# Shaping a minibinder against sigma-24

Let's begin with an arginine. It stands on one of the target's helices amid leucines, offering a charged tip for salt bridges and a long stalk for nonpolar contact. The target is RNA polymerase subunit sigma-24 from Hymenobacteraceae, and our binder is a helical protein of 73 residues.

Here is the target: MGTPLLTQDQELHALLKTNEALFMETLFKQYYTLLCRTAVRFTKDTESAEDLVQEVFCKIWQNREVLEVTTSYKAYLVRSVTNQALNYIEKQKRLVLAEDTTPFESSLSANTTMELIAGTEMEGRIQQALEALPPQCRLIFEMSRFEELTYKEIADTLQLSPKTVENQMGKALRILREHLLMLFITSSFLAEVELSTKTLTFL

And the starting binder: SPITFEEARENFKEALRGYKEAKASGDEELGDRAMDRLIQESFELLHISEYDPEQIRETLLLFKEGFGVVFSQ

That arginine is the target's Arg177, and the binder's second helix runs across it. The third helix lies along target Met122, Phe184 and Ser187. Every structure, and the effect of every edit, is computed rather than measured. We compare each candidate with the best design so far, which I'll call the template.

## I56L

We start in the binder's third helix with I56L, which is predicted to be neutral. Isoleucine only grazes target Glu115 and Gly119, and leucine grazes Gly119 alone, so there seems to be little at stake. We keep isoleucine.

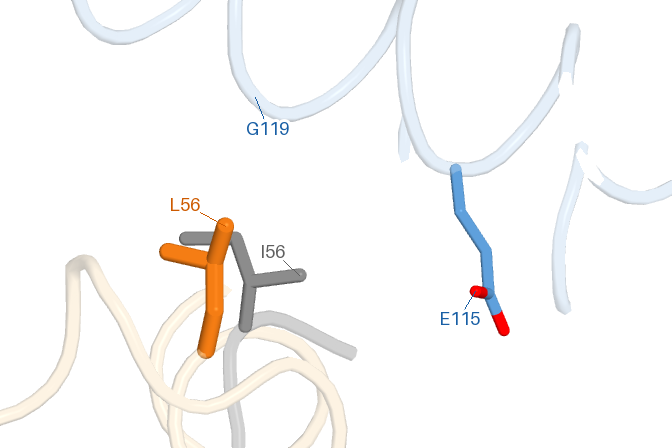
I56L is shown beside target Glu115 and Gly119, with the old side chain gray, the new one orange and target residues blue. Only one of the repeated predictions is pictured each time, with dashes for its possible hydrogen bonds; the text follows the consensus of the predictions, so the two can differ.

## H47E

On the second helix, H47E is predicted to impair binding. Histidine rests against target Arg41 and Phe146. You might expect glutamate to pair with that arginine, but the candidate has no reliable placement. Perhaps the ring matters more than a complementary charge. Histidine stays.

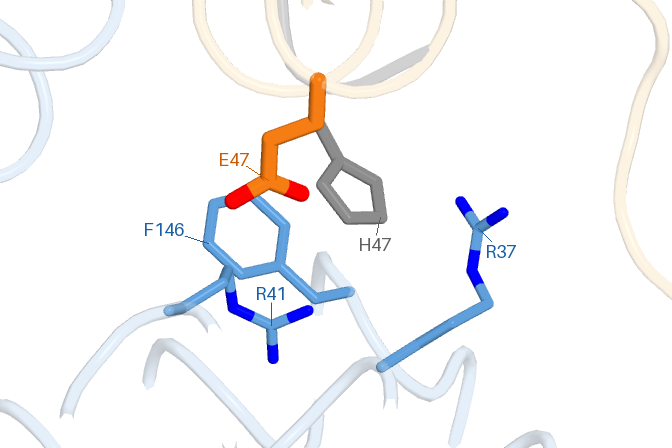
H47E is overlaid on the template's pose, near target Arg37, Arg41 and Phe146.

## D36I

D36I, on the same helix, leaves predicted binding about where it was. Aspartate touches target Leu173 and forms a salt bridge with Arg177. Isoleucine trades that bridge for contact with target Phe141 and Arg145. The whole binder shifts, so its Glu29 reaches target Tyr151 while its Asp32 also loses a bridge to Arg177. Gains and losses may cancel, and the template stands.

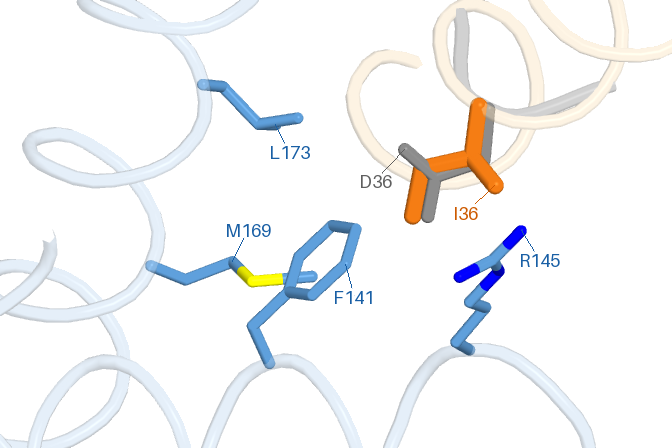
D36I appears with target Phe141, Arg145 and Leu173, the old binder overlaid on the new pose.

## F43V

What about F43V, midway along this face? It is predicted to be deleterious. Phenylalanine fills a pocket made by target Ile126, Ala129, Phe141, Phe146, Leu176 and Leu183. Valine gives no dependable pose, plausibly because it is too short to span that space, so we set it aside.

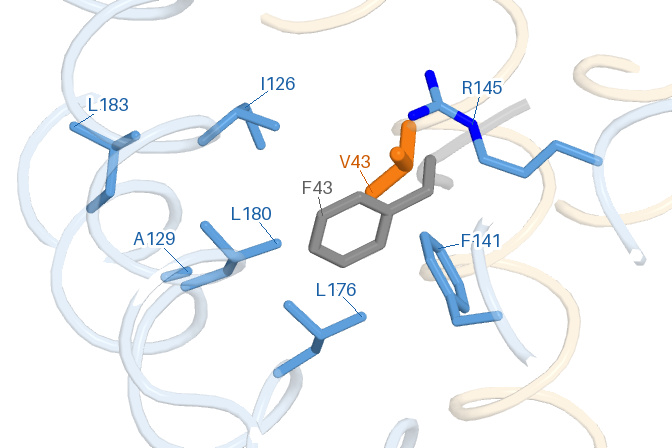
F43V is drawn among target Ile126, Ala129, Phe141, Leu176 and Leu183.

## K64F

In the third helix, K64F is predicted to impair binding. Lysine lies against target Ser188, and with phenylalanine the binder's placement becomes uncertain. A rigid ring may suit this polar spot poorly, though that contact alone explains little. We retain lysine.

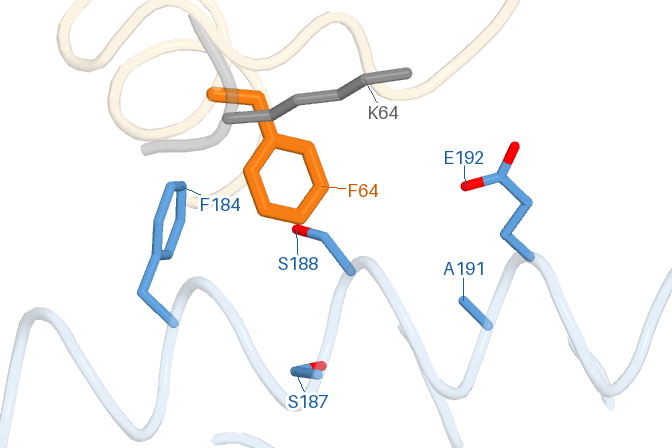
K64F is shown near target Ser187, Ser188 and Glu192.

## Q40K

For Q40K, in the second helix, the predicted effect is deleterious. Glutamine sits against target Arg145, Met169 and Leu173. Lysine would bring a positive charge next to that arginine, so repulsion is a reasonable guess, but we have no trustworthy pose to check. Glutamine remains.

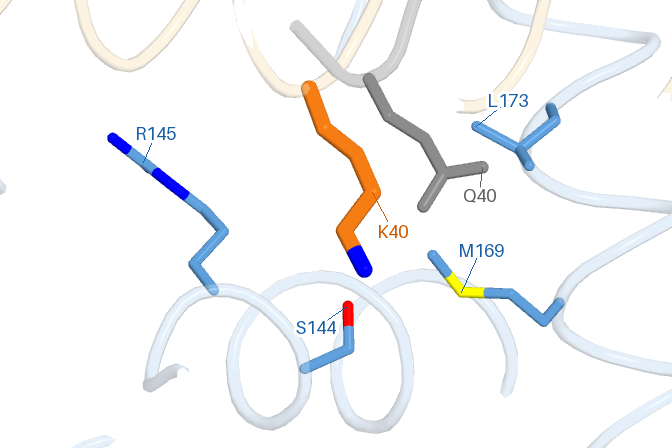
Q40K appears beside target Arg145, Met169 and Leu173.

## Y51W

Y51W, in the loop after the second helix, is predicted to make little difference. Tyrosine just brushes target Val40 and Glu123, and tryptophan only Val40. The larger ring apparently finds nothing more to cover, and we keep tyrosine.

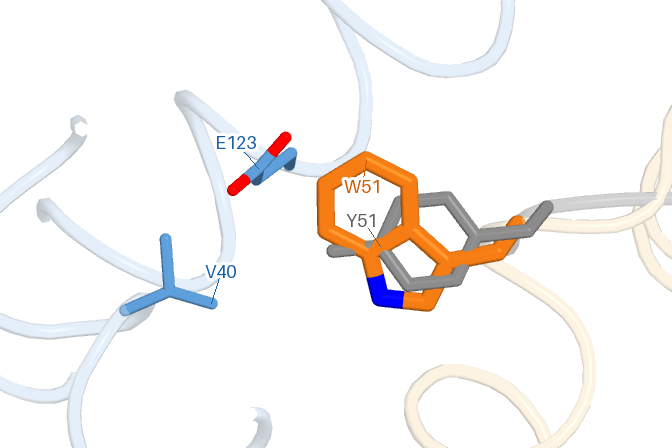
Y51W is drawn with target Val40 and Glu123.

## L60I

L60I, in the third helix, is predicted to improve binding greatly. Leucine contacts target Met122, Ser187 and Leu190; isoleucine keeps these and adds Ala118 and Ala191. Its neighbors adjust too: binder Ile56 meets target Met122 and binder Phe67 meets target Leu183, while target Ser187 exchanges binder Phe63 for Lys64.

Notice that the two side chains are the same size. Branching closer to the backbone probably fits better between these target helices. This candidate becomes the template.

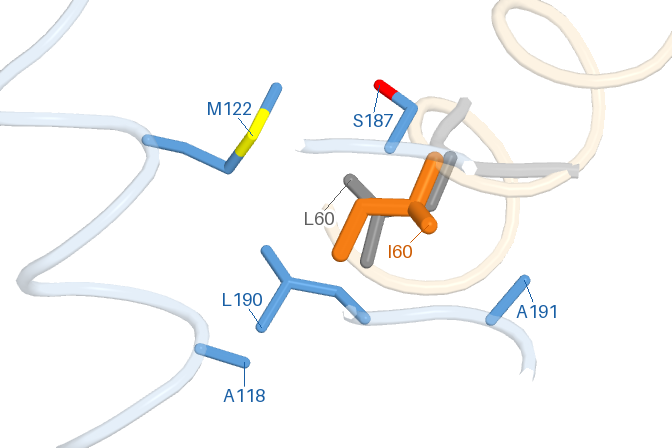
L60I is shown among target Ala118, Met122, Ser187, Leu190 and Ala191.

## M35Y

Back on the second helix, M35Y is predicted to be strongly deleterious. Methionine lies along target Arg177, whereas tyrosine leaves the pose unresolved. A flexible chain may follow the arginine's stalk in a way a broad ring cannot. Methionine stays.

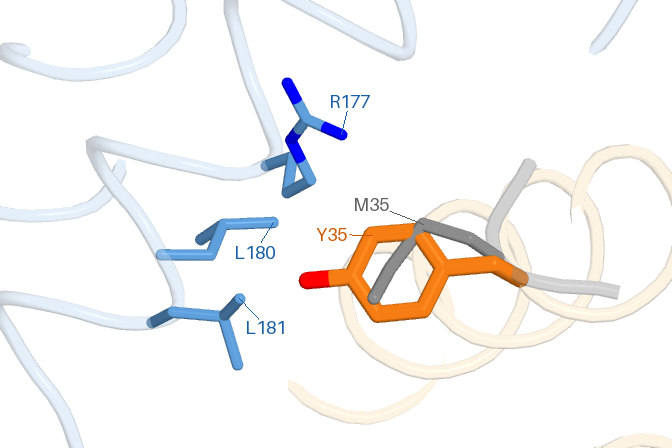
M35Y appears near target Arg177, Leu180 and Leu181.

## P53Y

With P53Y, at the start of the third helix, predicted binding falls sharply. Proline touches target Glu115, and the tyrosine candidate cannot be placed reliably. Proline often suits the first turn of a helix, so either its loss or the added bulk could be responsible. We keep it.

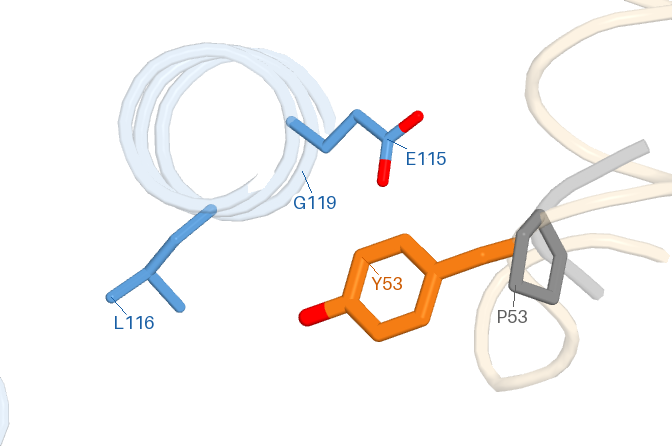
P53Y is drawn beside target Glu115, Leu116 and Gly119.

## F43Q

Now take F43Q, in the second helix, which is predicted to impair binding severely. Glutamine offers a polar amide to the oily pocket around target Ile126, Phe141 and Leu176, and no convincing pose results. Together with valine, this suggests that the pocket needs both size and nonpolar character. Phenylalanine holds its place.

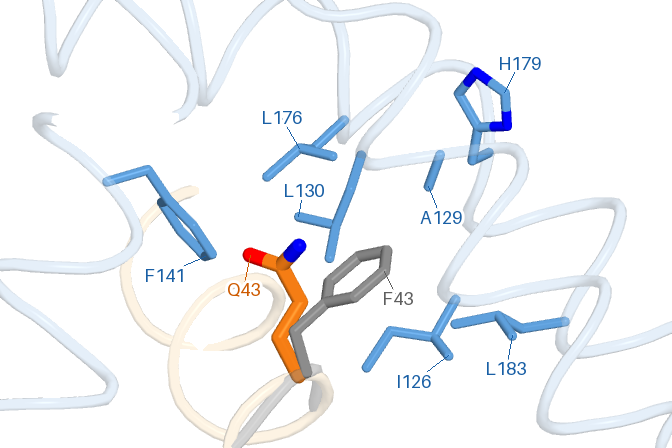
F43Q is overlaid on the template's pose, among target Ile126, Phe141, Leu176 and Leu183.

## R57N

R57N, on the third helix, is predicted to be highly deleterious. Arginine leans on target Glu115 and Glu194 and forms a salt bridge with the latter. Asparagine may be too short to reach them, although its pose is too uncertain to tell. The template is unchanged.

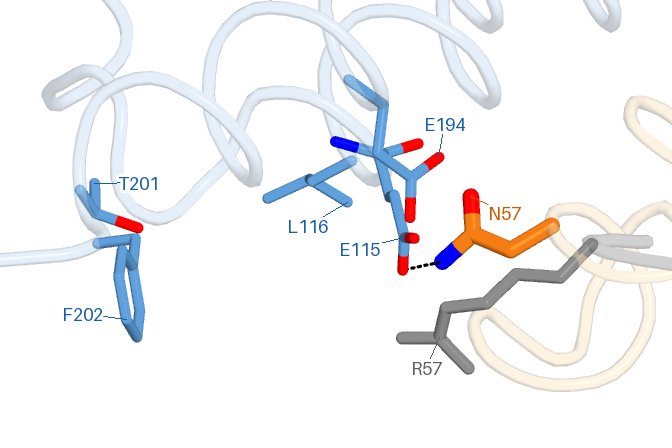
R57N is shown with target Glu115, Leu116 and Glu194.

## F67L

Further along that helix, F67L is predicted to be strongly beneficial. Phenylalanine contacts target Leu180, Leu183 and Phe184, while leucine settles against Phe184 and Ile185. Binder Phe12 and Phe63 now reach target Phe184 as well, and binder Leu46 meets target Leu183, although binder Ile39 and Lys64 lose some contact.

A smaller side chain seems to let the binder close around the target's own ring. We carry Leu67 forward alongside Ile60.

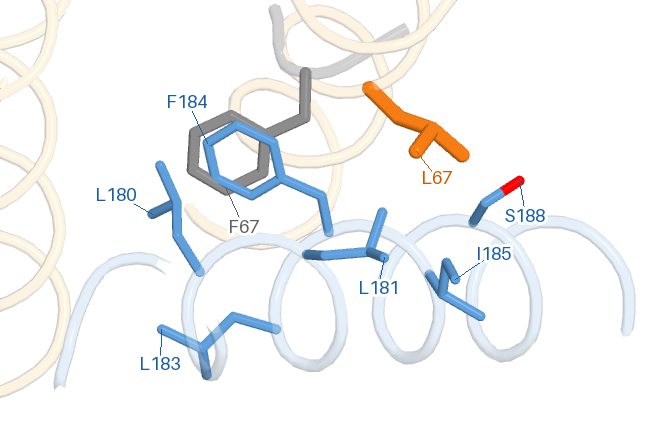
F67L appears among target Leu180, Leu183, Phe184 and Ile185.

## E50K

At the end of the second helix, E50K is predicted to be neutral. Glutamate hardly reaches target Glu123 and Ile126, while lysine lies against Glu123. Reversing the charge beside an acid sounds attractive, yet it apparently buys little, and we leave the template alone.

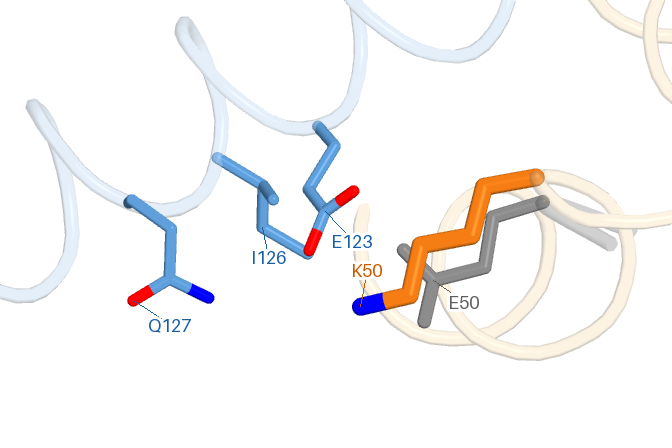
E50K is drawn near target Glu123, Ile126 and Gln127.

## E50I

At the same position, E50I is predicted to improve binding. Where glutamate makes only glancing contact, isoleucine presses against target Met122 and Glu123. Binder Ile39 also gains target Leu180, binder Tyr51 gains target Glu123, and binder Val70 replaces Phe71 against target Phe184. Extending the nonpolar surface to Met122 is a plausible explanation. Ile50 joins the template.

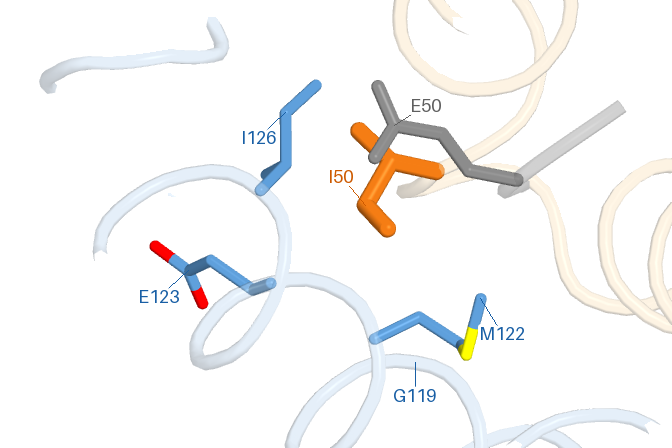
E50I is shown beside target Met122, Glu123 and Ile126.

## R57Y

R57Y, in the third helix, has no appreciable effect on predicted binding. Tyrosine gives up arginine's salt bridge to target Glu194 but still rests on that residue, and it removes a positive charge near target Lys198. Recall asparagine here: the comparison suggests that reach matters more than charge. Arginine stays.

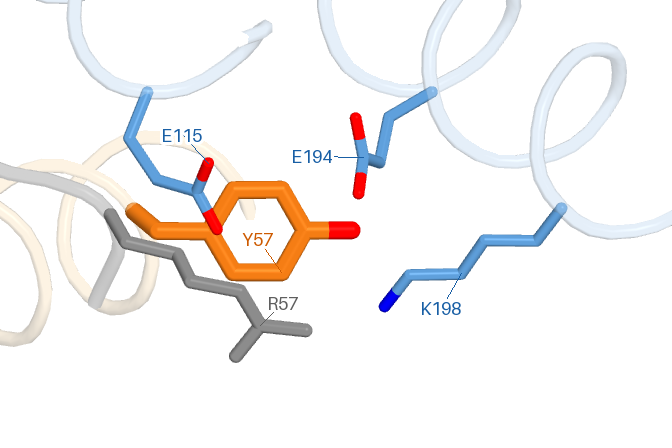
R57Y appears with target Glu115, Glu194 and Lys198.

## I50R

On the second helix, I50R is predicted to be deleterious. Arginine makes a salt bridge with target Glu123 but lacks isoleucine's contact with Met122, and binder Tyr51 loses its hydrogen bond to that glutamate. As lysine also suggests, a matching charge seems worth less here than nonpolar fit. We keep isoleucine.

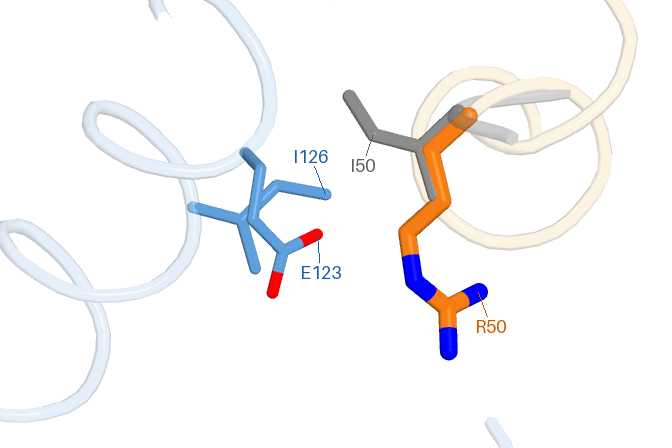
I50R is drawn with target Glu123 and Ile126, the old binder overlaid on the new pose.

## L38Y

For L38Y, also in the second helix, a large loss of binding is predicted. Leucine touches target Leu180, and tyrosine adds Phe184. But binder Phe12, Ile39 and Leu46 lose their contacts with target Phe184, Leu180 and Leu183, respectively. The ring may act as a wedge, so leucine remains.

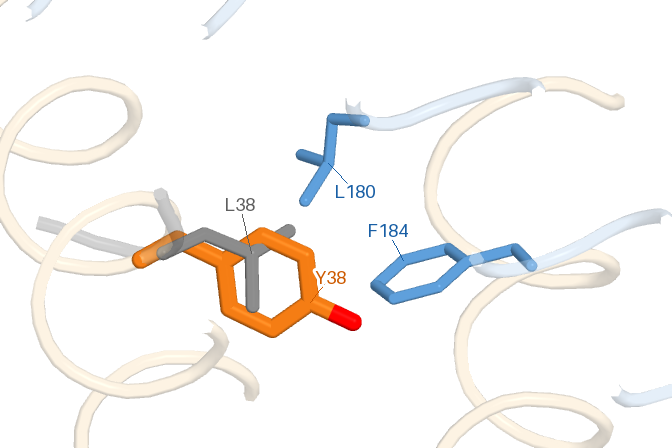
L38Y is shown beside target Leu180 and Phe184.

## L60I+F67L+E50I

The best design overall carries L60I+F67L+E50I. It has a confidently modelled interface and is predicted to bind far better than the starting binder.

Here is its sequence: SPITFEEARENFKEALRGYKEAKASGDEELGDRAMDRLIQESFELLHISIYDPEQIRETILLFKEGLGVVFSQ

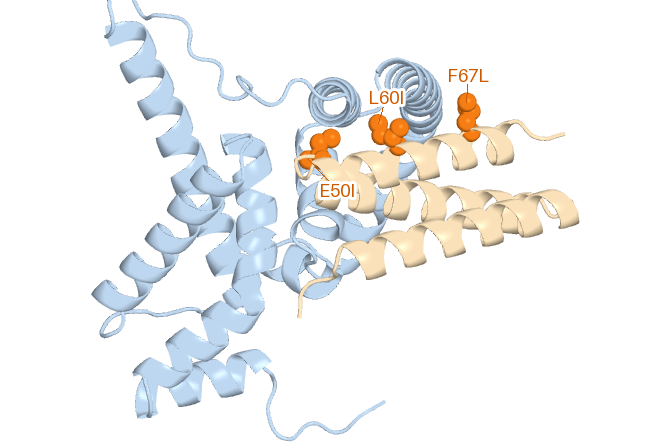
The whole final complex shows the target in pale blue and the binder in pale orange, with the side chains changed by L60I+F67L+E50I as orange spheres.

So what does this target want? Along the binder's second helix, the predictions favor a large nonpolar ring at position 43, filling the pocket around target Phe141. They favor flexible Met35 against target Arg177, uncharged Gln40 beside target Arg145, His47 against target Phe146, and nonpolar Ile50 reaching target Met122.

Along the third helix, they favor compact Pro53, a side chain at 57 long enough to reach target Glu194, branched Ile60 between the target's helices, and Leu67 leaving room around target Phe184.

They disfavor bulky aromatics at binder positions 35, 38, 53 and 64, a small or polar residue at 43, and charges introduced at the expense of packing. On this surface, predicted binding appears to depend most on side chains that fit their own space while letting their neighbors stay in contact.